# Mutating a minibinder against a DUF2063 protein

The target is a DUF2063 domain-containing protein from Gammaproteobacteria.

Target sequence: MPAPDSFRDIQYHFTRHLRDPEHEPAPADVEDRRMAIYRRLLFNNVANFIANAFPVLRSLVDDERWQMMMRDYFRNHQATNPLFPQMPTEFLKYLEQERDAQDDPPWMPELAHYEWLETATAIDPREIDMTGIDADGDLLAGVPVLSPLANPVAYTWPVHQLGPDNLPQVAPEQPTYLVVYRNVEDRVGFMELNPVTARLVDLIQSGDGTGQQHIEQIIGEINHPNPEAVMSGGQQALQRLHQCNILLGTRI

Starting binder: RRRRERRKELLKRLRSLFSDVLRRVIRIFRNGPDMDDEEFEKELQKVLDDANEDFRDILKKLR

Every structure and outcome here is computed: a prediction, not an assay, settles each comparison.

1. In the starting binder, our first working design, Arg7 on helix 1 hydrogen-bonds to the backbone of target Asp124, and Leu44 on helix 2 rests against target Tyr38 and Leu41. How would a variant with Arg7 to Asp and Leu44 to Phe compare? Its predicted affinity is far lower. Phe44 keeps the same partners, but Asp7 only grazes target Ala122. A carboxylate may be repelled by this acidic stretch of the target, though the bulkier Phe44 could also contribute.

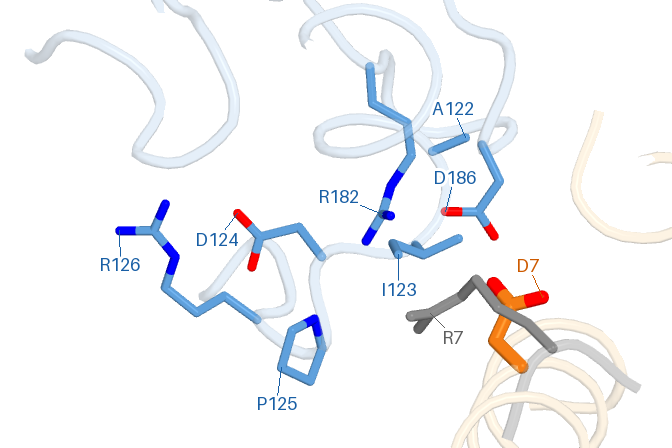
Arg7 to Asp near target Ala122, Asp124 and Arg182, with the old side chain gray, the new one orange and target residues blue. The close-ups each come from a single predicted structure, whose polar contacts are dashed; only those that persist from model to model count as bonds in the text.

2. Binder Arg3 and Arg7 bond to the target backbone, Leu14 has no stable partner, and Glu41 meets target Ile37, Arg40 and Leu41. What follows from Arg3 to Met, Arg7 to Lys, Leu14 to Val and Glu41 to Asp? Predicted affinity falls. Met3 loses contact, Lys7 shifts to target Asp186, and the shorter Asp41 keeps the salt bridge to target Arg40 but leaves Leu41. Several small losses probably add up.

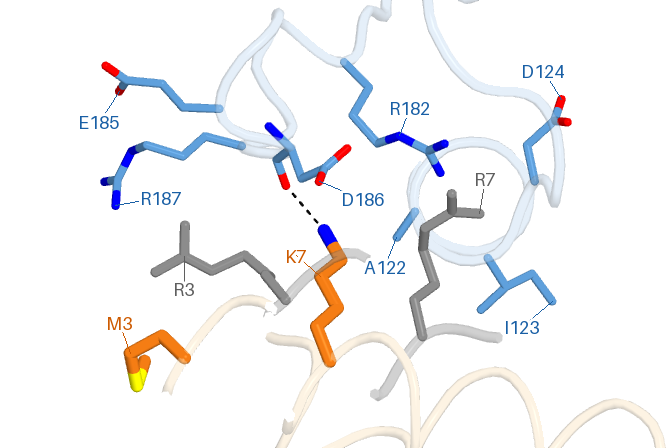
Arg7 to Lys and Arg3 to Met, with target Asp124, Glu185 and Asp186.

3. On helix 2, Leu48 sits among target Tyr38, Leu41, Leu42 and Asn45, while binder Asn52 hydrogen-bonds to the target's Asn52 and Phe49 backbone. Do Leu48 to Arg and Asn52 to Tyr compromise binding? Yes, the prediction is far worse. Tyr52 still bonds to the target backbone, but Arg48 retains only target Asn45. Placing a charge against a largely hydrophobic patch is the likelier cause, although neither mutation is tested alone.

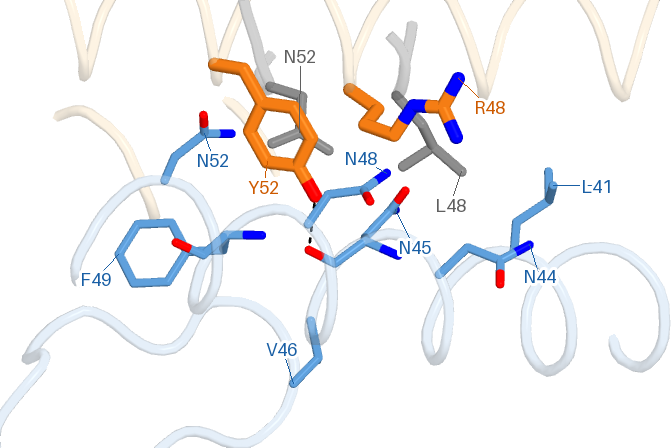
Asn52 to Tyr and Leu48 to Arg, with target Leu41, Asn45 and Phe49.

4. One turn beyond binder Asn52, Phe55 touches target Phe49, Asn52 and Ala53. How would a variant with Asn52 to Asp and Phe55 to Tyr fare? It has higher predicted affinity and becomes the working design. Asp52 makes only light contact and Tyr55 keeps target Phe49, so the local contacts do not explain the gain. Far away, binder Arg3 gains a salt bridge to target Asp186, which may help.

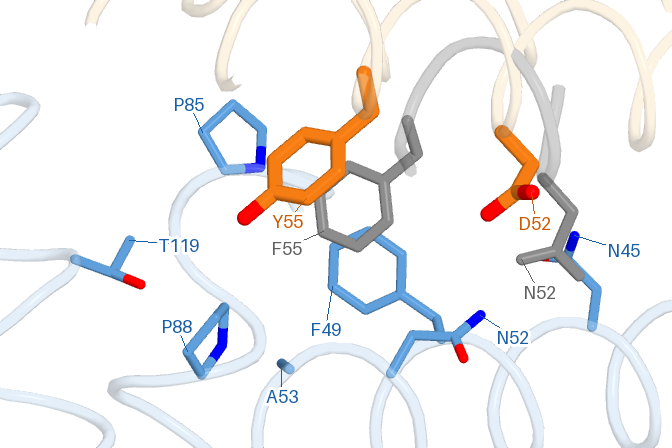
Asn52 to Asp and Phe55 to Tyr, with target Asn45, Phe49 and Asn52.

5. On helix 1, Arg4 forms a salt bridge with target Glu127, and Phe18 lies against target Pro82, Leu83 and Phe84. What do Arg4 to Lys and Phe18 to Glu do? Predicted affinity holds steady, and neither is kept. Lys4 pairs with target Asp186, while Glu18 and binder Leu22 both touch target Leu83. The ring at position 18 appears dispensable, perhaps because its neighbor helps cover that target loop.

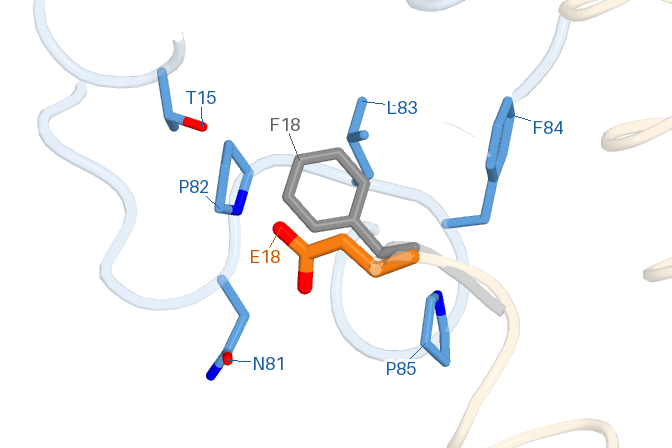
Phe18 to Glu, with target Pro82, Leu83 and Phe84.

6. Binder Val21 touches target Phe84, Phe40 meets target Arg34 and Ile37, Leu59 meets target Thr119, and Leu62 brushes target Ile123. Do Val21 to Ala, Phe40 to Tyr, Leu59 to Ile and Leu62 to Gly compromise binding? Yes, predicted binding weakens. Tyr40 adds a hydrogen bond to the backbone of target Arg34 and Ile59 reaches target Ile123, but Ala21 loses its contact. That loss, or glycine's tendency to loosen a helix, may outweigh the additions.

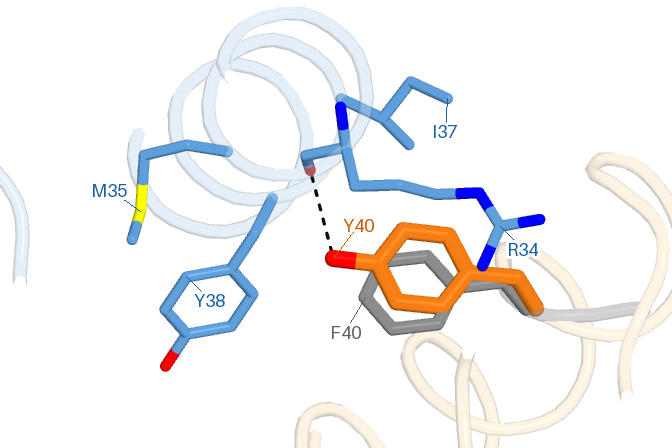
Phe40 to Tyr, with target Arg34, Ile37 and Tyr38.

7. Binder Arg7 bonds to the backbone of target Ala122 and Asp124, and Val25 meets target Phe14 and Tyr38. Asp36, in the binder's loop, skims target Arg34, and Asp52 skims target Phe49. How would Arg7 to Leu, Val25 to Ile, Asp36 to Thr and Asp52 to Glu compare? Predicted affinity is roughly unchanged, and the working design stays. Leu7 gives up the backbone bonds, Glu52 hydrogen-bonds to target Asn48, and the other two keep their partners. Position 7 seems to accept a neutral residue more readily than an acidic one.

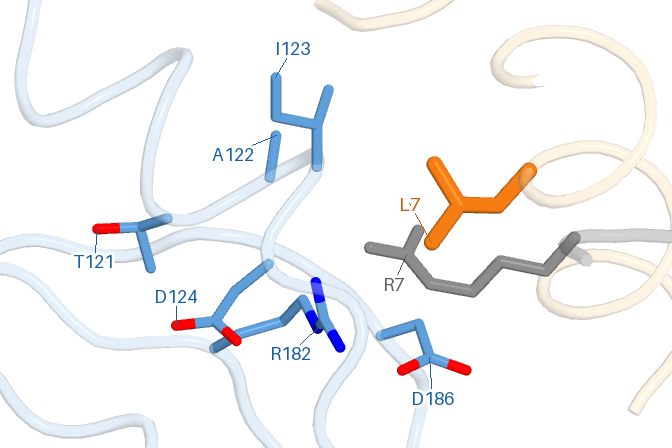
Arg7 to Leu, with target Ala122, Asp124 and Arg182.

8. Binder Arg23 leans on target Phe7, while Leu62 lightly touches target Ala122, Ile123 and Asp186. What results from Arg23 to His and Leu62 to Tyr? Predicted affinity drops. His23 keeps its partner and Tyr62 just reaches target Ile123, leaving no clear local explanation. Binder Arg3 and Arg4 lose hydrogen bonds to the target backbone, so the cost may be indirect.

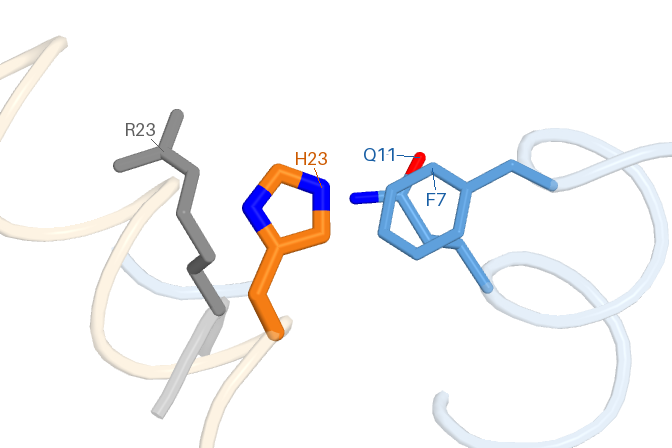
Arg23 to His, with target Phe7 and Gln11.

9. Binder Asp37 forms salt bridges with target Arg33 and Arg34, Arg23 meets target Phe7, Arg30 grazes target Ile10, and Tyr55 rests on target Phe49. Do Arg23 to Pro, Arg30 to Gln, Asp37 to Gln and Tyr55 to Arg hurt? Yes, modelled binding suffers. Pro23 and Arg55 keep their partners, Gln30 has none, and neutral Gln37 loses both salt bridges. The missing charge is a plausible cause, as is proline's disruption of helix 1.

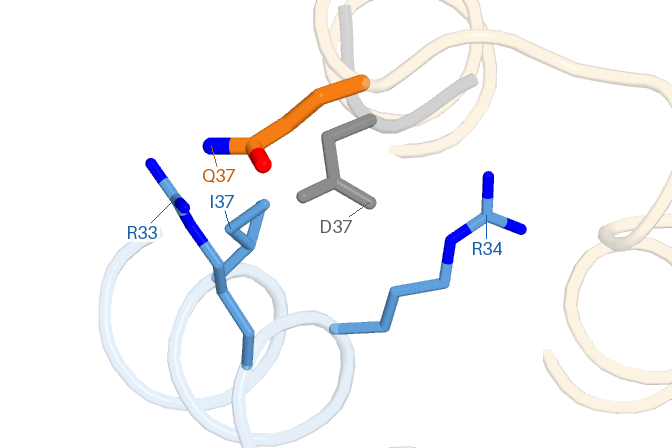
Asp37 to Gln, with target Arg33, Arg34 and Ile37.

10. Binder Arg7 holds the backbone of target Ala122 and Asp124, whereas Arg15 has no lasting contact. Where would Arg7 to Leu with Arg15 to Gly leave affinity? It is predicted to be comparable, and the variant is set aside. Leu7 again loses the hydrogen bonds, and Gly15 brushes target Pro85. Those bonds may be worth little overall because they hold arginine near the like charge of target Arg182.

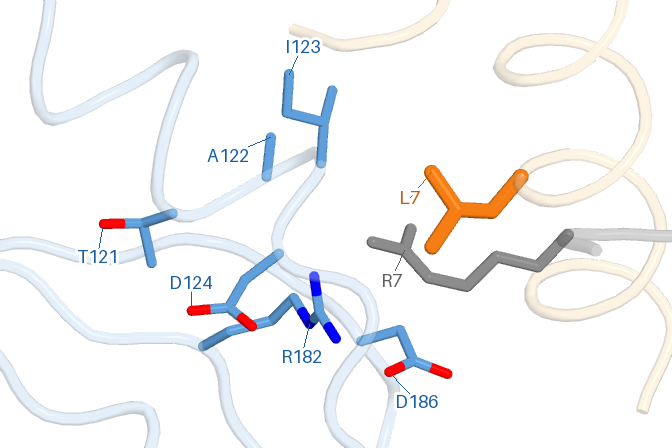
Arg7 to Leu, with target Ala122, Asp124 and Arg182.

11. Binder Arg4 pairs with target Glu127 and bonds to the backbone of target Ile128, while Leu48 contacts target Leu41, Leu42 and Asn45. What is the effect of Arg4 to Ser and Leu48 to Phe? Predicted affinity rises, and both mutations are carried forward. Ser4 hydrogen-bonds to target Glu127, and Phe48 adds target Tyr38 to leucine's partners. The larger ring probably fills this hydrophobic patch better, though Ser4 may share the credit.

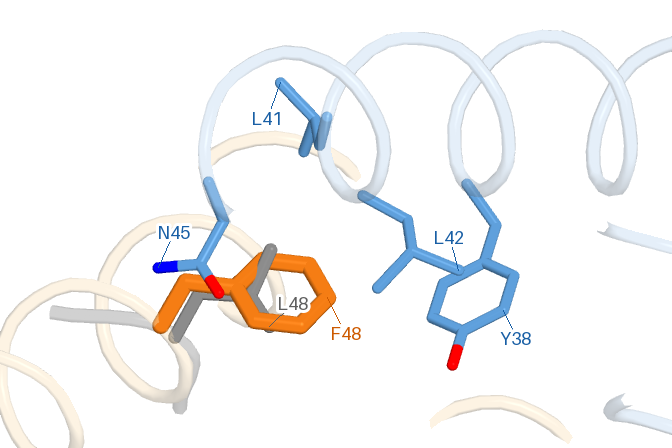
Leu48 to Phe, with target Tyr38, Leu41, Leu42 and Asn45.

12. Binder Tyr55 lies on target Phe49, and the terminal Arg63 forms a salt bridge with target Glu118. Do Tyr55 to Phe and Arg63 to Leu compromise binding? No, the prediction matches the working design, which is retained. Leu63 loses the salt bridge, while Phe55 adds contact with target Asn52 and Ala53. Either the changes offset each other, or neither the hydroxyl nor the terminal charge matters much.

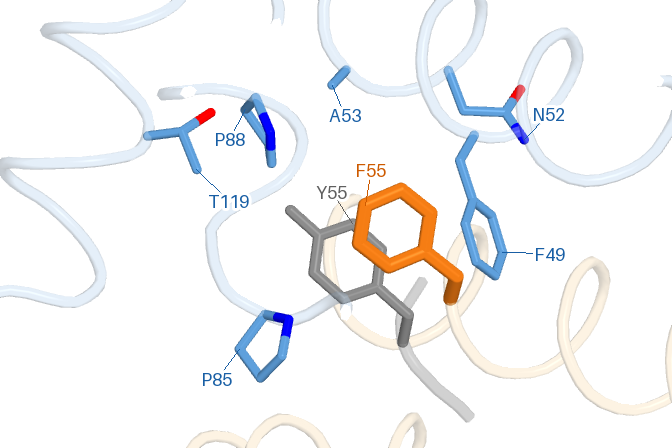
Tyr55 to Phe, with target Phe49, Asn52 and Ala53.

13. Gly32, ending helix 1, bonds through its backbone to target Arg34. Binder Arg15 has no stable partner, Arg56 skims target Asn52, and Leu62 skims target Ile123. How would Arg15 to Met, Gly32 to Asp, Arg56 to Thr and Leu62 to Phe compare? Expected affinity is lower. Phe62 settles against target Ile123, and Met15 and Thr56 touch little or nothing. Target Arg34, however, loses both the backbone bond and its salt bridge to binder Asp37, suggesting that glycine allows a turn suited to this arginine.

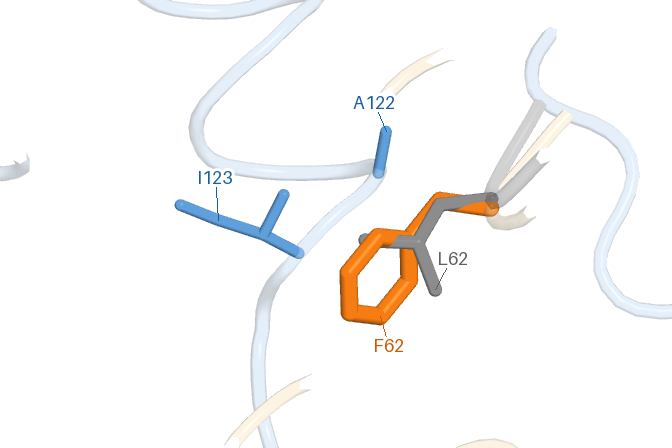
Leu62 to Phe, with target Ala122 and Ile123.

14. Binder Leu11 touches target Ile123 and Pro125, Leu22 meets target Gln11, Phe48 fills the hydrophobic patch, and Tyr55 meets target Phe49. What comes of Leu11 to Phe, Leu22 to Ile, Phe48 to His and Tyr55 to Glu? Predicted affinity falls. His48 hydrogen-bonds to target Tyr38 but loses target Leu42, while the other three keep their partners. Polar residues at 48 and 55 likely suit these nonpolar surfaces less well, though neither change is isolated.

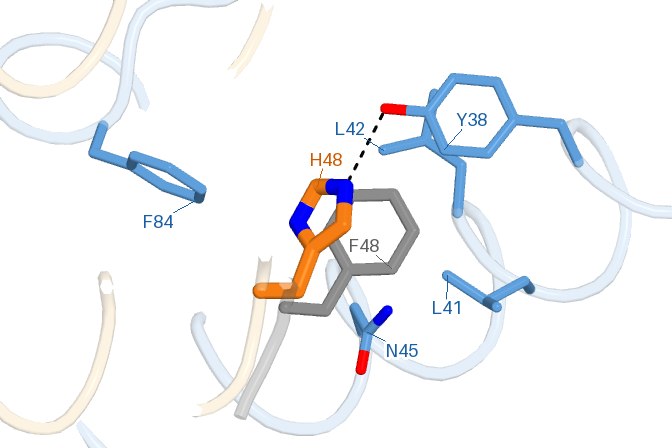
Phe48 to His, with target Tyr38, Leu41 and Leu42.

15. Binder Arg15 lacks a regular partner, and Arg56 only grazes target Asn52. Do Arg15 to His and Arg56 to Asp weaken binding? No, predicted binding is about the same, and neither is adopted. His15 brushes target Pro85, and Asp56 makes no lasting contact. Even a charge reversal is tolerated, presumably because these positions lie at the rim of the interface.

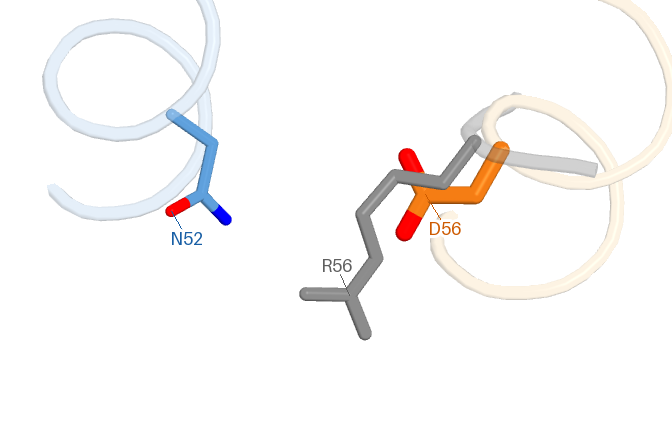
Arg56 to Asp, with target Asn52.

16. Along helix 1, Phe18 covers target Pro82 through Phe84, Leu22 meets target Gln11, Val25 meets target Phe14 and Tyr38, and Ile26 meets target Ile10. How would Phe18 to Ala, Leu22 to Met, Val25 to Ile and Ile26 to Ser compare? Predicted affinity is higher, and all four enter the working design. Ala18 makes only light contact, Met22 moves onto target Leu83, Ile25 keeps target Tyr38, and Ser26 has no stable partner. The thinner contacts do not readily explain the gain, though a small residue at 18 may make room for flexible methionine beside the target loop.

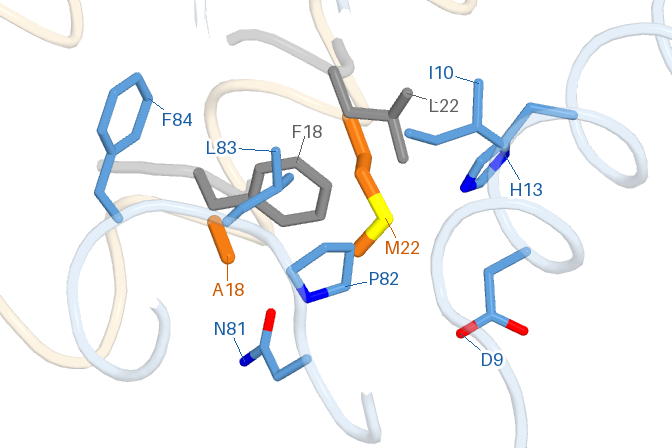
Phe18 to Ala and Leu22 to Met, with target Asn81, Leu83 and Phe84.

17. Binder Ser4 hydrogen-bonds to target Glu127, and Asp36 skims target Arg34. What changes with Ser4 to Arg and Asp36 to Thr? Predicted affinity holds level, so the working design stands. Arg4 restores the salt bridge to target Glu127, and Thr36 remains peripheral. Position 4 seems to accept either residue, which points toward Phe48 as the source of the gain in variant 11.

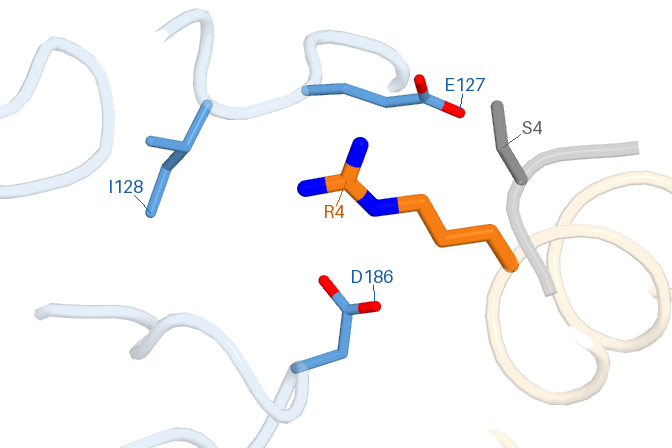
Ser4 to Arg, with target Glu127, Ile128 and Asp186.

The best design is variant 16, which also carries the mutations of variants 4 and 11. It is predicted to bind far better than the start, with a confidently modelled interface.

Final binder: RRRSERRKELLKRLRSLASDVMRRISRIFRNGPDMDDEEFEKELQKVFDDADEDYRDILKKLR

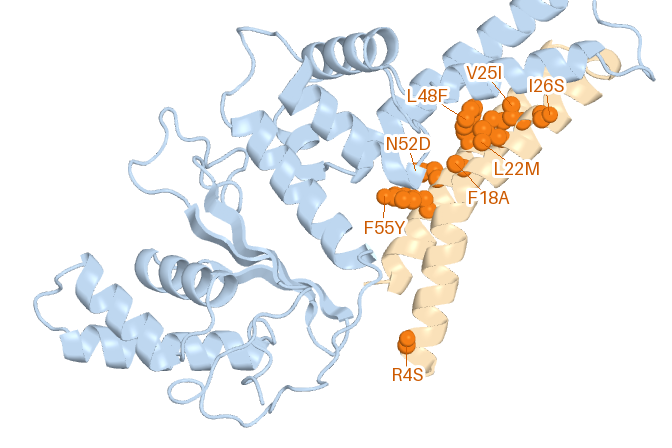
The final complex, with the target pale blue, the binder pale orange and side chains that differ from the start as orange spheres.

The predictions favor a nonpolar binder face against target Ile37, Tyr38, Leu41 and Leu42, supplied by binder Ile25, Phe29, Phe40, Leu44 and Phe48. Beside it, they favor an aromatic residue at 55 against target Phe49, and Gly32 with an acidic residue at 37 to engage target Arg33 and Arg34. Binder Leu11 and Leu14 cover target Ile123, while Ala18, Met22, Ile25 and Ser26 are favored as a group. Binder positions 4, 15, 36, 56 and 63 appear permissive, and 52 accepts either Asp or Glu.

The predictions disfavor variants with charged or polar replacements for the rings at 48 and 55, an acid at 7, a neutral residue at 37, proline within helix 1, or loss of Gly32. Because mutations always came in groups, each of these preferences remains an inference.